The target was the putative pre-16S rRNA nuclease of Mycoplasma genitalium.

Target sequence: MKYILAIDFGLKKIGTAIANTLDKYPSAFHVFEVKNNFKTAVNNLFLRIKNDGYELEKIVIGFPKFHYYSDIQKAIKSFKQLLEKRFNLPIILVDESNTTSAVKDKLITMDLKHKDFKKAKDTLAAVLILERFFQNYH

Starting minibinder: SNVIFKLVKKGAKLVIRVLKKLKKKGKITSKEMIKKLKKLINIIIEINELDPNDEYDNLLEMAQKAIDEVQ

In silico complex, binder last:
Amino acid sequence: MKYILAIDFGLKKIGTAIANTLDKYPSAFHVFEVKNNFKTAVNNLFLRIKNDGYELEKIVIGFPKFHYYSDIQKAIKSFKQLLEKRFNLPIILVDESNTTSAVKDKLITMDLKHKDFKKAKDTLAAVLILERFFQNYH
Amino acid sequence: SNVIFKLVKKGAKLVIRVLKKLKKKGKITSKEMIKKLKKLINIIIEINELDPNDEYDNLLEMAQKAIDEVQ
């Protein structure tokens, strides 16, 4: 059974979600902290996928729409290259909506320290990216 | 979206449970608890404006009921 992994890229945290290609039901996966560099974060992601026994068909990354080039867009493109090298899989950019970012900001103001809520909050964007991918890409 | 609503519902229930526990332990006053519950209500309203879902009405009622029980 093959899976699709979605990534919400961040400079300090990388949120992820996963779905199999048959039922296409996105679920939260893991949050990877960026402590040293993005290459280490990609390797930790790879090892986690391998150890959990998932076979990926492709990876999708959220890509924020802007009127001009930004530092975060450059970082996402560099991260995409690291993913391509490590996984040898198609890496697809999926447009991120302003609604997702705004809702994430509102949830941060709730300031809950409970472990399960923090994971759900930090993976929310990745789940929505995967939902949008399935809606727009058959 | 249903994913956003489920997350907000989980967070709201957790906030209410934590506030009730702190109030019972005497670590917050009724006034402090009401202030935090009103903040929760405002956050839910703002999220509903950004990503509308009719089920937020039930969640807002639950948070208001928690205020009423403290007053």

All structures and binding outcomes described here are computational predictions, and none was measured.

The first mutant carried two swaps, V8R/E46F. V8, on binder helix 1, had only grazed target L107, while E46, on helix 2, had formed a salt bridge with target K106. Computed binding went down sharply from the starting design, and the mutant could not be placed reliably on the target. Losing the charge pair or bringing arginine near a leucine could each have been responsible.

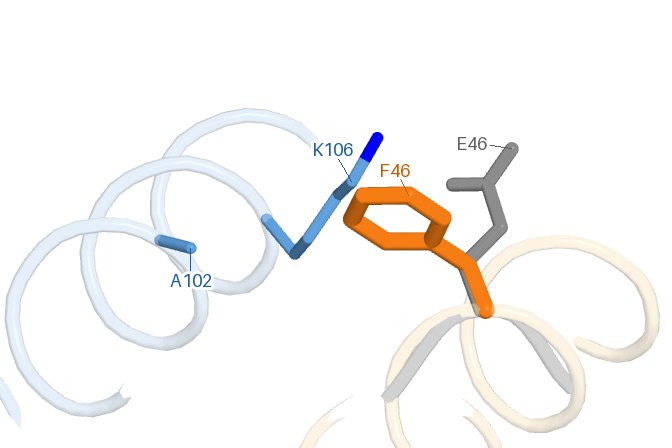
E46F laid onto the earlier pose, with the old side chain gray, the new one orange, and target A102 and K106 blue. Throughout, dashed lines are the polar contacts of just the one model drawn; a bond that most other predictions lack is treated as absent in the text.

I43Y changed a helix 2 residue that had rested against target T109 and M110. The mutant ranked worse than the starting design, which remained the incumbent. No dependable binding mode emerged, possibly because the ring was too bulky for that spot.

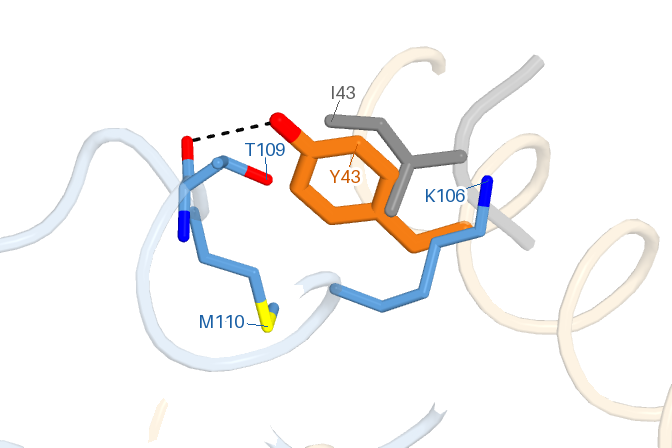
I43Y beside target K106, T109 and M110.

In V3M/D51Q, V3 on helix 1 had contacted target V127 and L128, and loop residue D51 had brushed target T99. The pair was predicted to be deleterious, and the binder's placement became uncertain. The longer methionine may have crowded the target helix, though neither swap was tested alone.

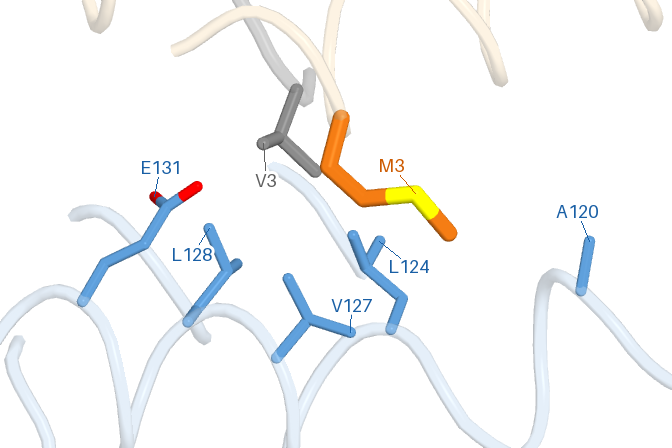
V3M near target L124, V127, L128 and E131.

L7R/L14M altered two helix 1 leucines. L7 had sat among target L107, F117, A120 and L124, and L14 against target L112 and H114. This mutant ranked far worse and gave no convincing complex. Arginine was the likelier culprit, since burying a charge among nonpolar side chains is costly, whereas methionine resembles leucine.

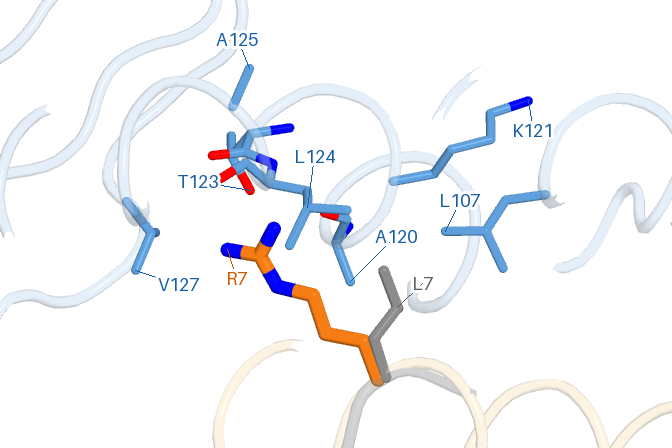
L7R laid onto the earlier pose, among target L107, A120, K121 and L124.

I43V shortened the side chain lying against target T109 and M110 by one carbon. The swap was predicted to be neutral and was not kept. V43 touched target K106 and M110, and binder K39 picked up target T109. A smaller branched, nonpolar residue apparently did much the same job.

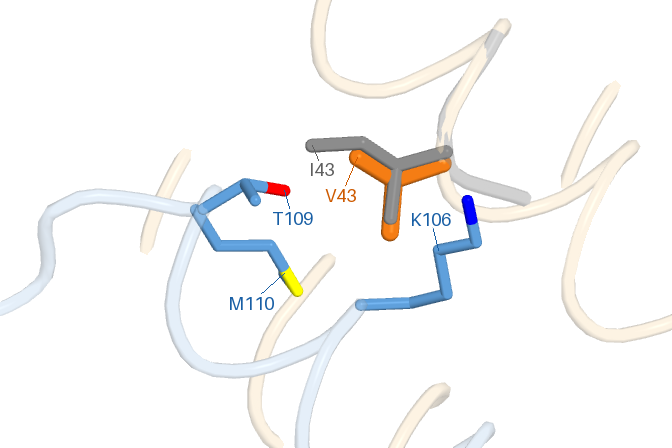
I43V with target K106, T109 and M110.

I47Y replaced the helix 2 isoleucine nestled among target V103, K106 and L107. Computed binding went down, with no well-defined arrangement of the two chains. That surface probably accommodated a compact aliphatic group more easily than a large ring with a polar tip.

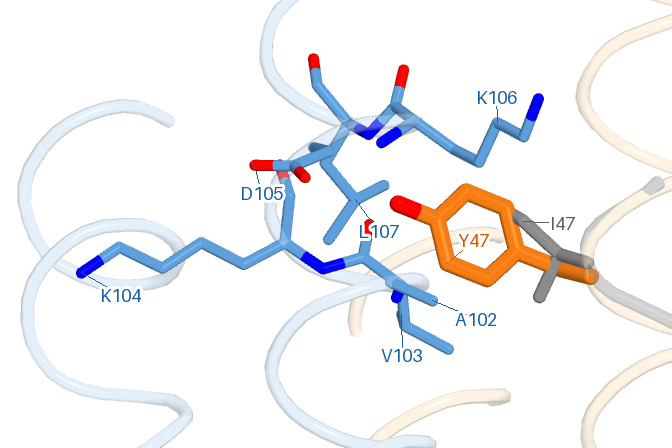
I47Y laid onto the earlier pose, facing target V103, K106 and L107.

L22Q/I45R changed one residue on each binder helix, neither in steady contact with the target. Computed binding went up sharply, and this mutant became the incumbent. Q22 and R45 made no steady contact either, although binder I43 now also reached target K106. The contacts did not explain so large a gain. Polar residues in place of nonpolar ones outside the interface may have favored the binder's fold or removed a competing sticky patch.

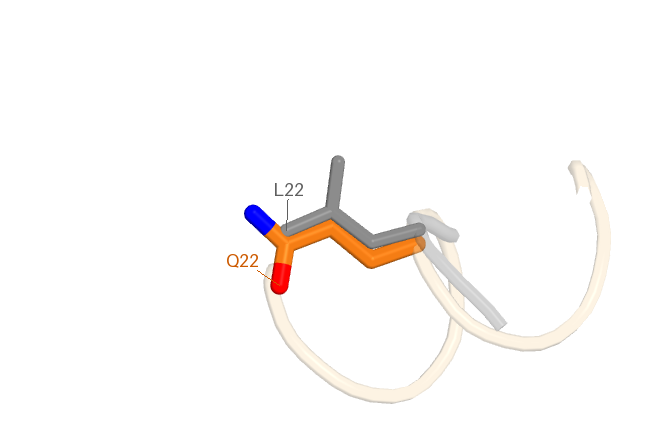
L22Q, with no target residue near enough to be drawn.

I43N/I47S put polar side chains at two helix 2 positions that together had covered target V103, K106, L107, T109 and M110. The combination was computed to be strongly unfavorable, and no trustworthy pose was found. Asparagine and serine presumably could not replace the hydrophobic surface of the two isoleucines.

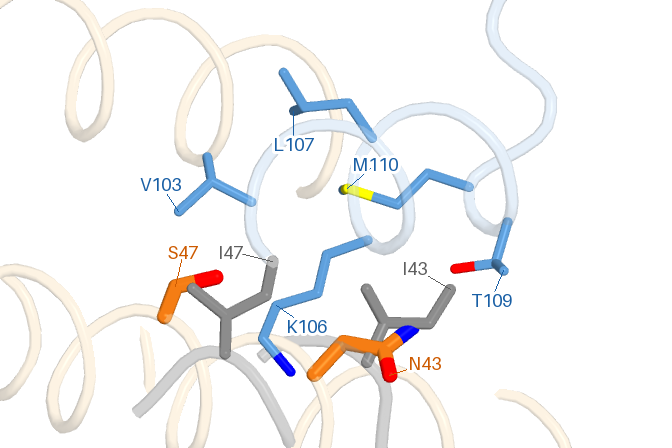
I43N/I47S opposite target V103, K106, L107, T109 and M110.

Before L7Y/L50I, binder L7 had been surrounded by target L107, F117, A120, K121 and L124, and L50 on helix 2 had met target A102 and V103. The mutant ranked far worse. Y7 kept only target A120 and L124, while I50 lay against target T99, A102 and K106. New contacts elsewhere, including a salt bridge from binder K36 to target D111, did not compensate. Tyrosine may have fitted poorly in the leucine's hollow, but L50I could also have contributed.

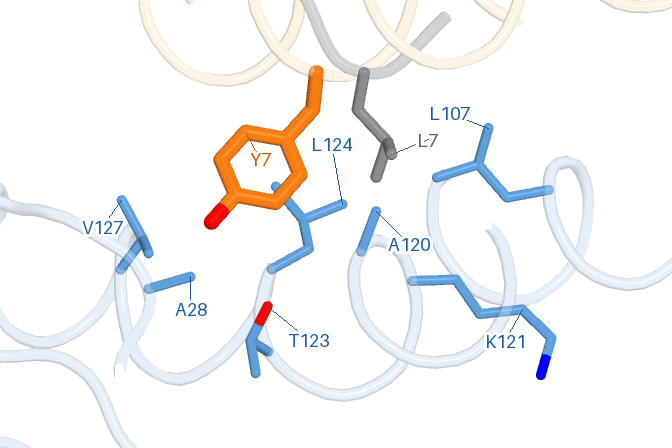
L7Y among target L107, A120, K121 and L124.

S1W/K6V changed the binder's N-terminal serine and a helix 1 lysine, which had skimmed target L128 and Y25, respectively. Computed binding went down steeply. W1 leaned on target Y25, V6 had no steady partner, and binder V3 gained target L124. These contacts left the drop unexplained, although valine's low helix propensity may have played a part.

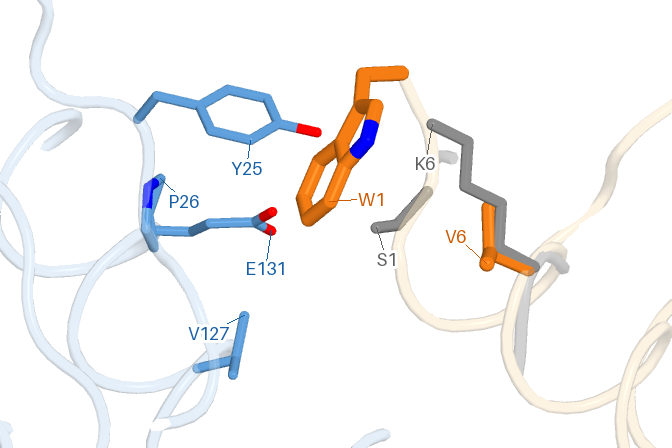
S1W/K6V with the old binder laid onto the new pose, near target Y25, P26, V127 and E131.

S1W/E46D again replaced the serine that had skimmed target L128, and shortened the glutamate paired with target K106. It was predicted to be strongly deleterious. D46 kept the salt bridge and W1 only brushed target Y25, so no obvious lost contact accounted for the result. Tryptophan was suspect because both mutants carrying it fared badly, but aspartate also suits a helix less well than glutamate.

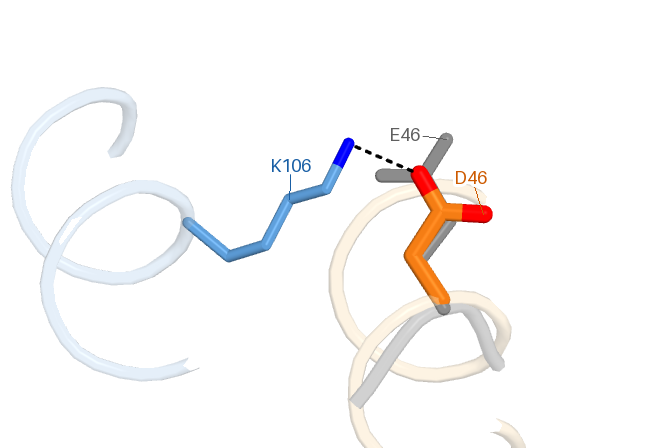
E46D next to target K106.

In G11D/I47V, G11 on helix 1 had made glancing contact with target M110, L112 and F117, and I47 had lain against target V103, K106 and L107. The mutant ranked far worse, and its position on the target was unresolved. A carboxylate facing a nonpolar patch was a plausible cause, perhaps compounded by trimming I47.

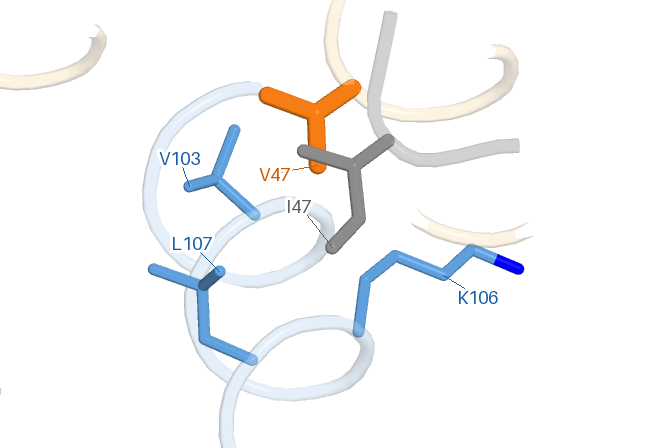
I47V with target V103, K106 and L107.

I4R/A12V changed two helix 1 residues. I4 had contacted target V103 and L128, and A12 had just reached target M110. The swaps were computed to be highly unfavorable and yielded no reliable complex. As at position 7, arginine probably sat poorly against aliphatic partners, though its effect could not be separated from that of A12V.

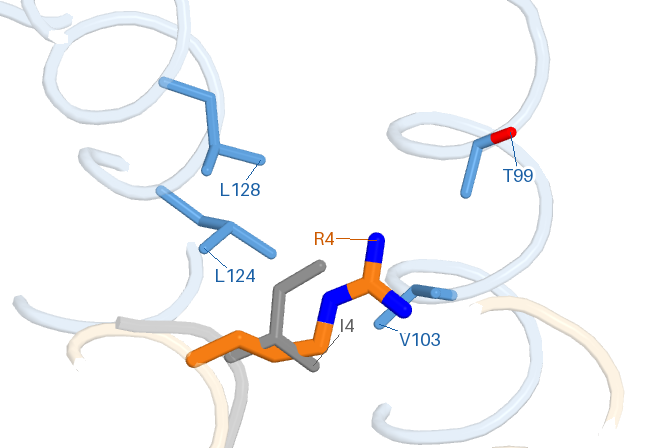
I4R laid onto the earlier pose, near target T99, V103, L124 and L128.

K10R/G11F replaced neighbors on helix 1. K10 had lain against target D116, while G11 had scarcely reached target M110, L112 and F117. Computed binding went up, making this the incumbent. The pose shifted, with R10 forming a salt bridge to target E131 and F11 settling among target L107, M110, F117 and L124. Binder L7 traded target F117 for L128, and V15 gained target M110 and F117, while V3 lost target V127 and I4 lost target L128. The ring likely filled nonpolar space that glycine had left empty, but the new charge pair may have mattered too.

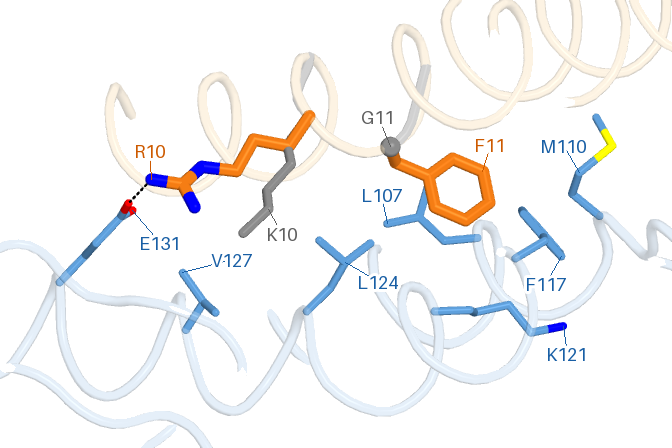
K10R/G11F with the old binder laid onto the new pose, showing target L107, M110, F117, L124 and E131.

V3A trimmed a side chain that by then touched target L128, R132 and Q135. It was predicted to be beneficial and was carried forward. A3 lay against target E131 and R132, and its backbone hydrogen-bonded to target Q135. Binder K6, L7 and I43 gained target E131, V127 and L107, respectively. The smaller residue may have let the start of helix 1 sit closer, consistent with the earlier decline when methionine occupied this position.

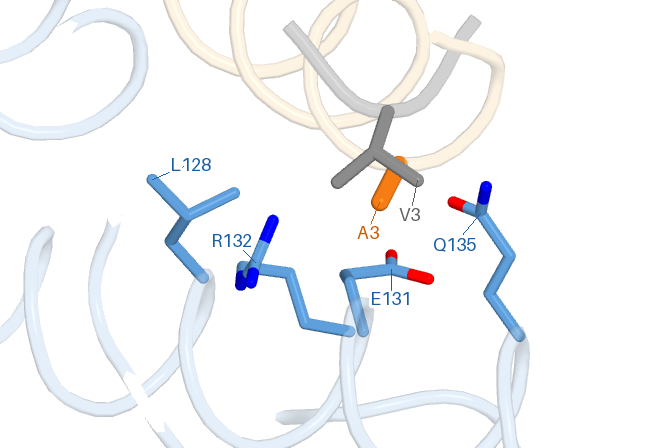
V3A beside target L128, E131, R132 and Q135.

In K6R/V18I, both on helix 1, K6 had contacted target E131, and V18 had contacted target L112 and H114. The mutant ranked better and took over as the incumbent. R6 made a salt bridge with target E131, and I18 added target F117 to the valine's partners. Either better charge pairing or the extra nonpolar reach could have produced the gain.

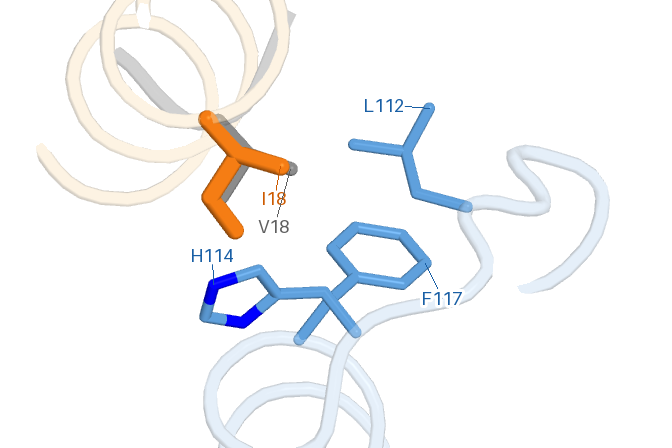
V18I with target L112, H114 and F117.

I47E introduced an acid where isoleucine had met target V103, K106 and L107. Computed binding went down by a wide margin. E47 retained only target V103, and despite some new contacts elsewhere, binder A3, I4 and L7 lost target R132, V103 and L107, respectively. No salt bridge formed between E47 and target K106, suggesting that this position needed to cover the lysine's hydrocarbon stem and its nonpolar neighbors.

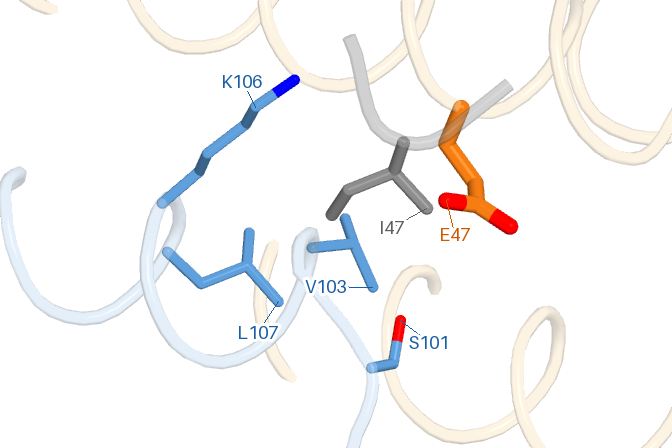
I47E facing target S101, V103, K106 and L107.

K36M/I43S altered helix 2. K36 had lain along target M110 and L112 and hydrogen-bonded to the backbone of target D111, while I43 had touched target K106, L107 and M110. The pair was computed to be very unfavorable. M36 kept the nonpolar contacts without the hydrogen bond, and S43 made only a hydrogen bond to the backbone of target K106. Binder L7 also lost target L107, and F11 lost target M110. The serine's new bond probably could not make up for both the lysine's amine and the isoleucine's bulk.

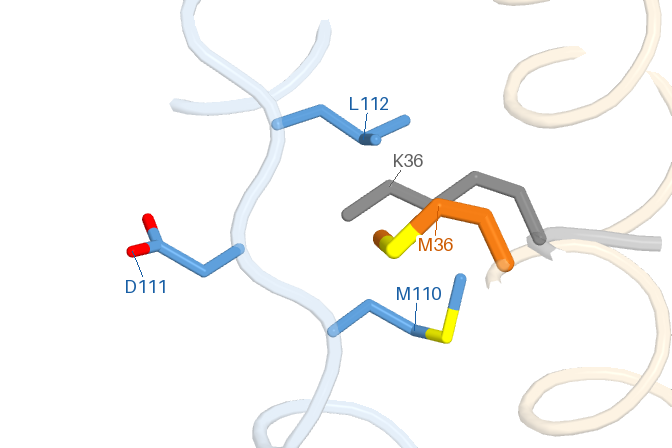
K36M alongside target M110, D111 and L112.

S1N/L19F changed the terminal serine, which had grazed target Q135, and a helix 1 leucine resting on target L112. The mutant ranked worse. N1 brushed target R132 and Q135, and F19 touched target M110 as well as L112. However, binder K36 lost those same two partners, and Q22 lost a hydrogen bond it had by then acquired to the backbone of target K113. The ring may have displaced its neighbors from this target loop.

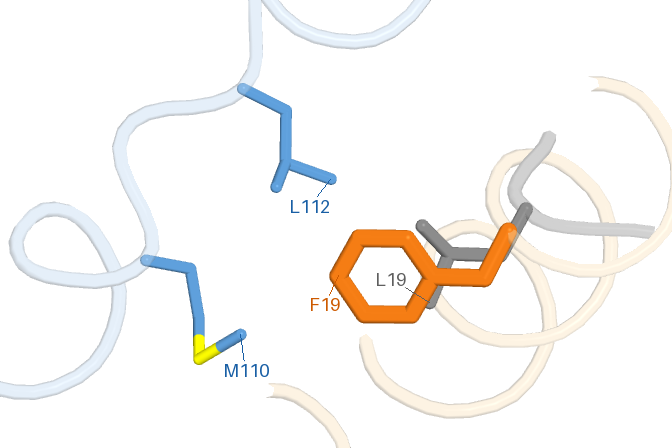
L19F near target M110 and L112.

The best design overall was the incumbent established by K6R/V18I. It carried V3A/K6R/K10R/G11F/V18I/L22Q/I45R, ranked far better than the starting design, and had a confidently predicted interface.

Final sequence: SNAIFRLVKRFAKLVIRILKKQKKKGKITSKEMIKKLKKLINIIREINELDPNDEYDNLLEMAQKAIDEVQ

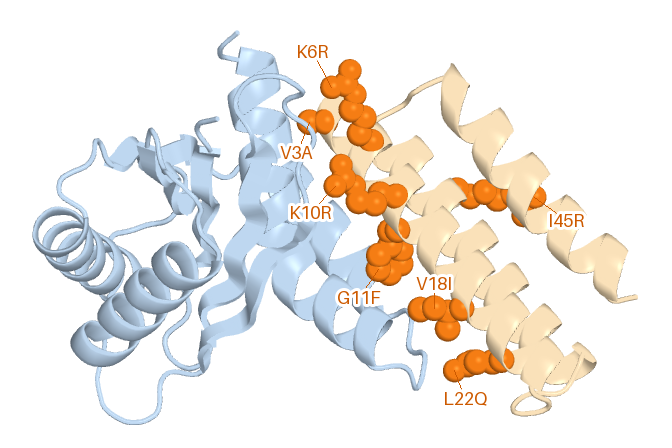
The whole final complex, with the target pale blue, the binder pale orange, and side chains that differ from the start as orange spheres.

Overall, the predictions favored a binder that covered the target's nonpolar surface with two helices. On helix 1, that meant I4 against target V103, L7 among target L107, L124, V127 and L128, and an aromatic F11 against target L107, M110 and F117, with aliphatic V15, I18 and L19 around target L112. On helix 2, it meant compact nonpolar residues facing target V103, K106, L107 and M110: isoleucine at 47, and isoleucine at 43, where valine did about as well in the starting design. Binder L50 extended this face to target A102.

Around that core, the favored design had a small residue at position 3, arginines at 6 and 10 paired with target E131, and glutamate at 46 paired with target K106. Binder Q22, K36 and K39 hydrogen-bonded to the target backbone at K113, D111 and T109. The largest predicted gain came from making positions 22 and 45 polar together, although neither touched the target steadily at the time.

The clearest things to avoid were tyrosine at binder position 43 or 47 and glutamate at 47, each tested alone. With less certainty, because the swaps came in pairs, the predictions also disfavored charges at 4, 7 or 11, small polar residues at 43 or 47, replacement of E46, and bulkier side chains at 1, 3, 7 or 19.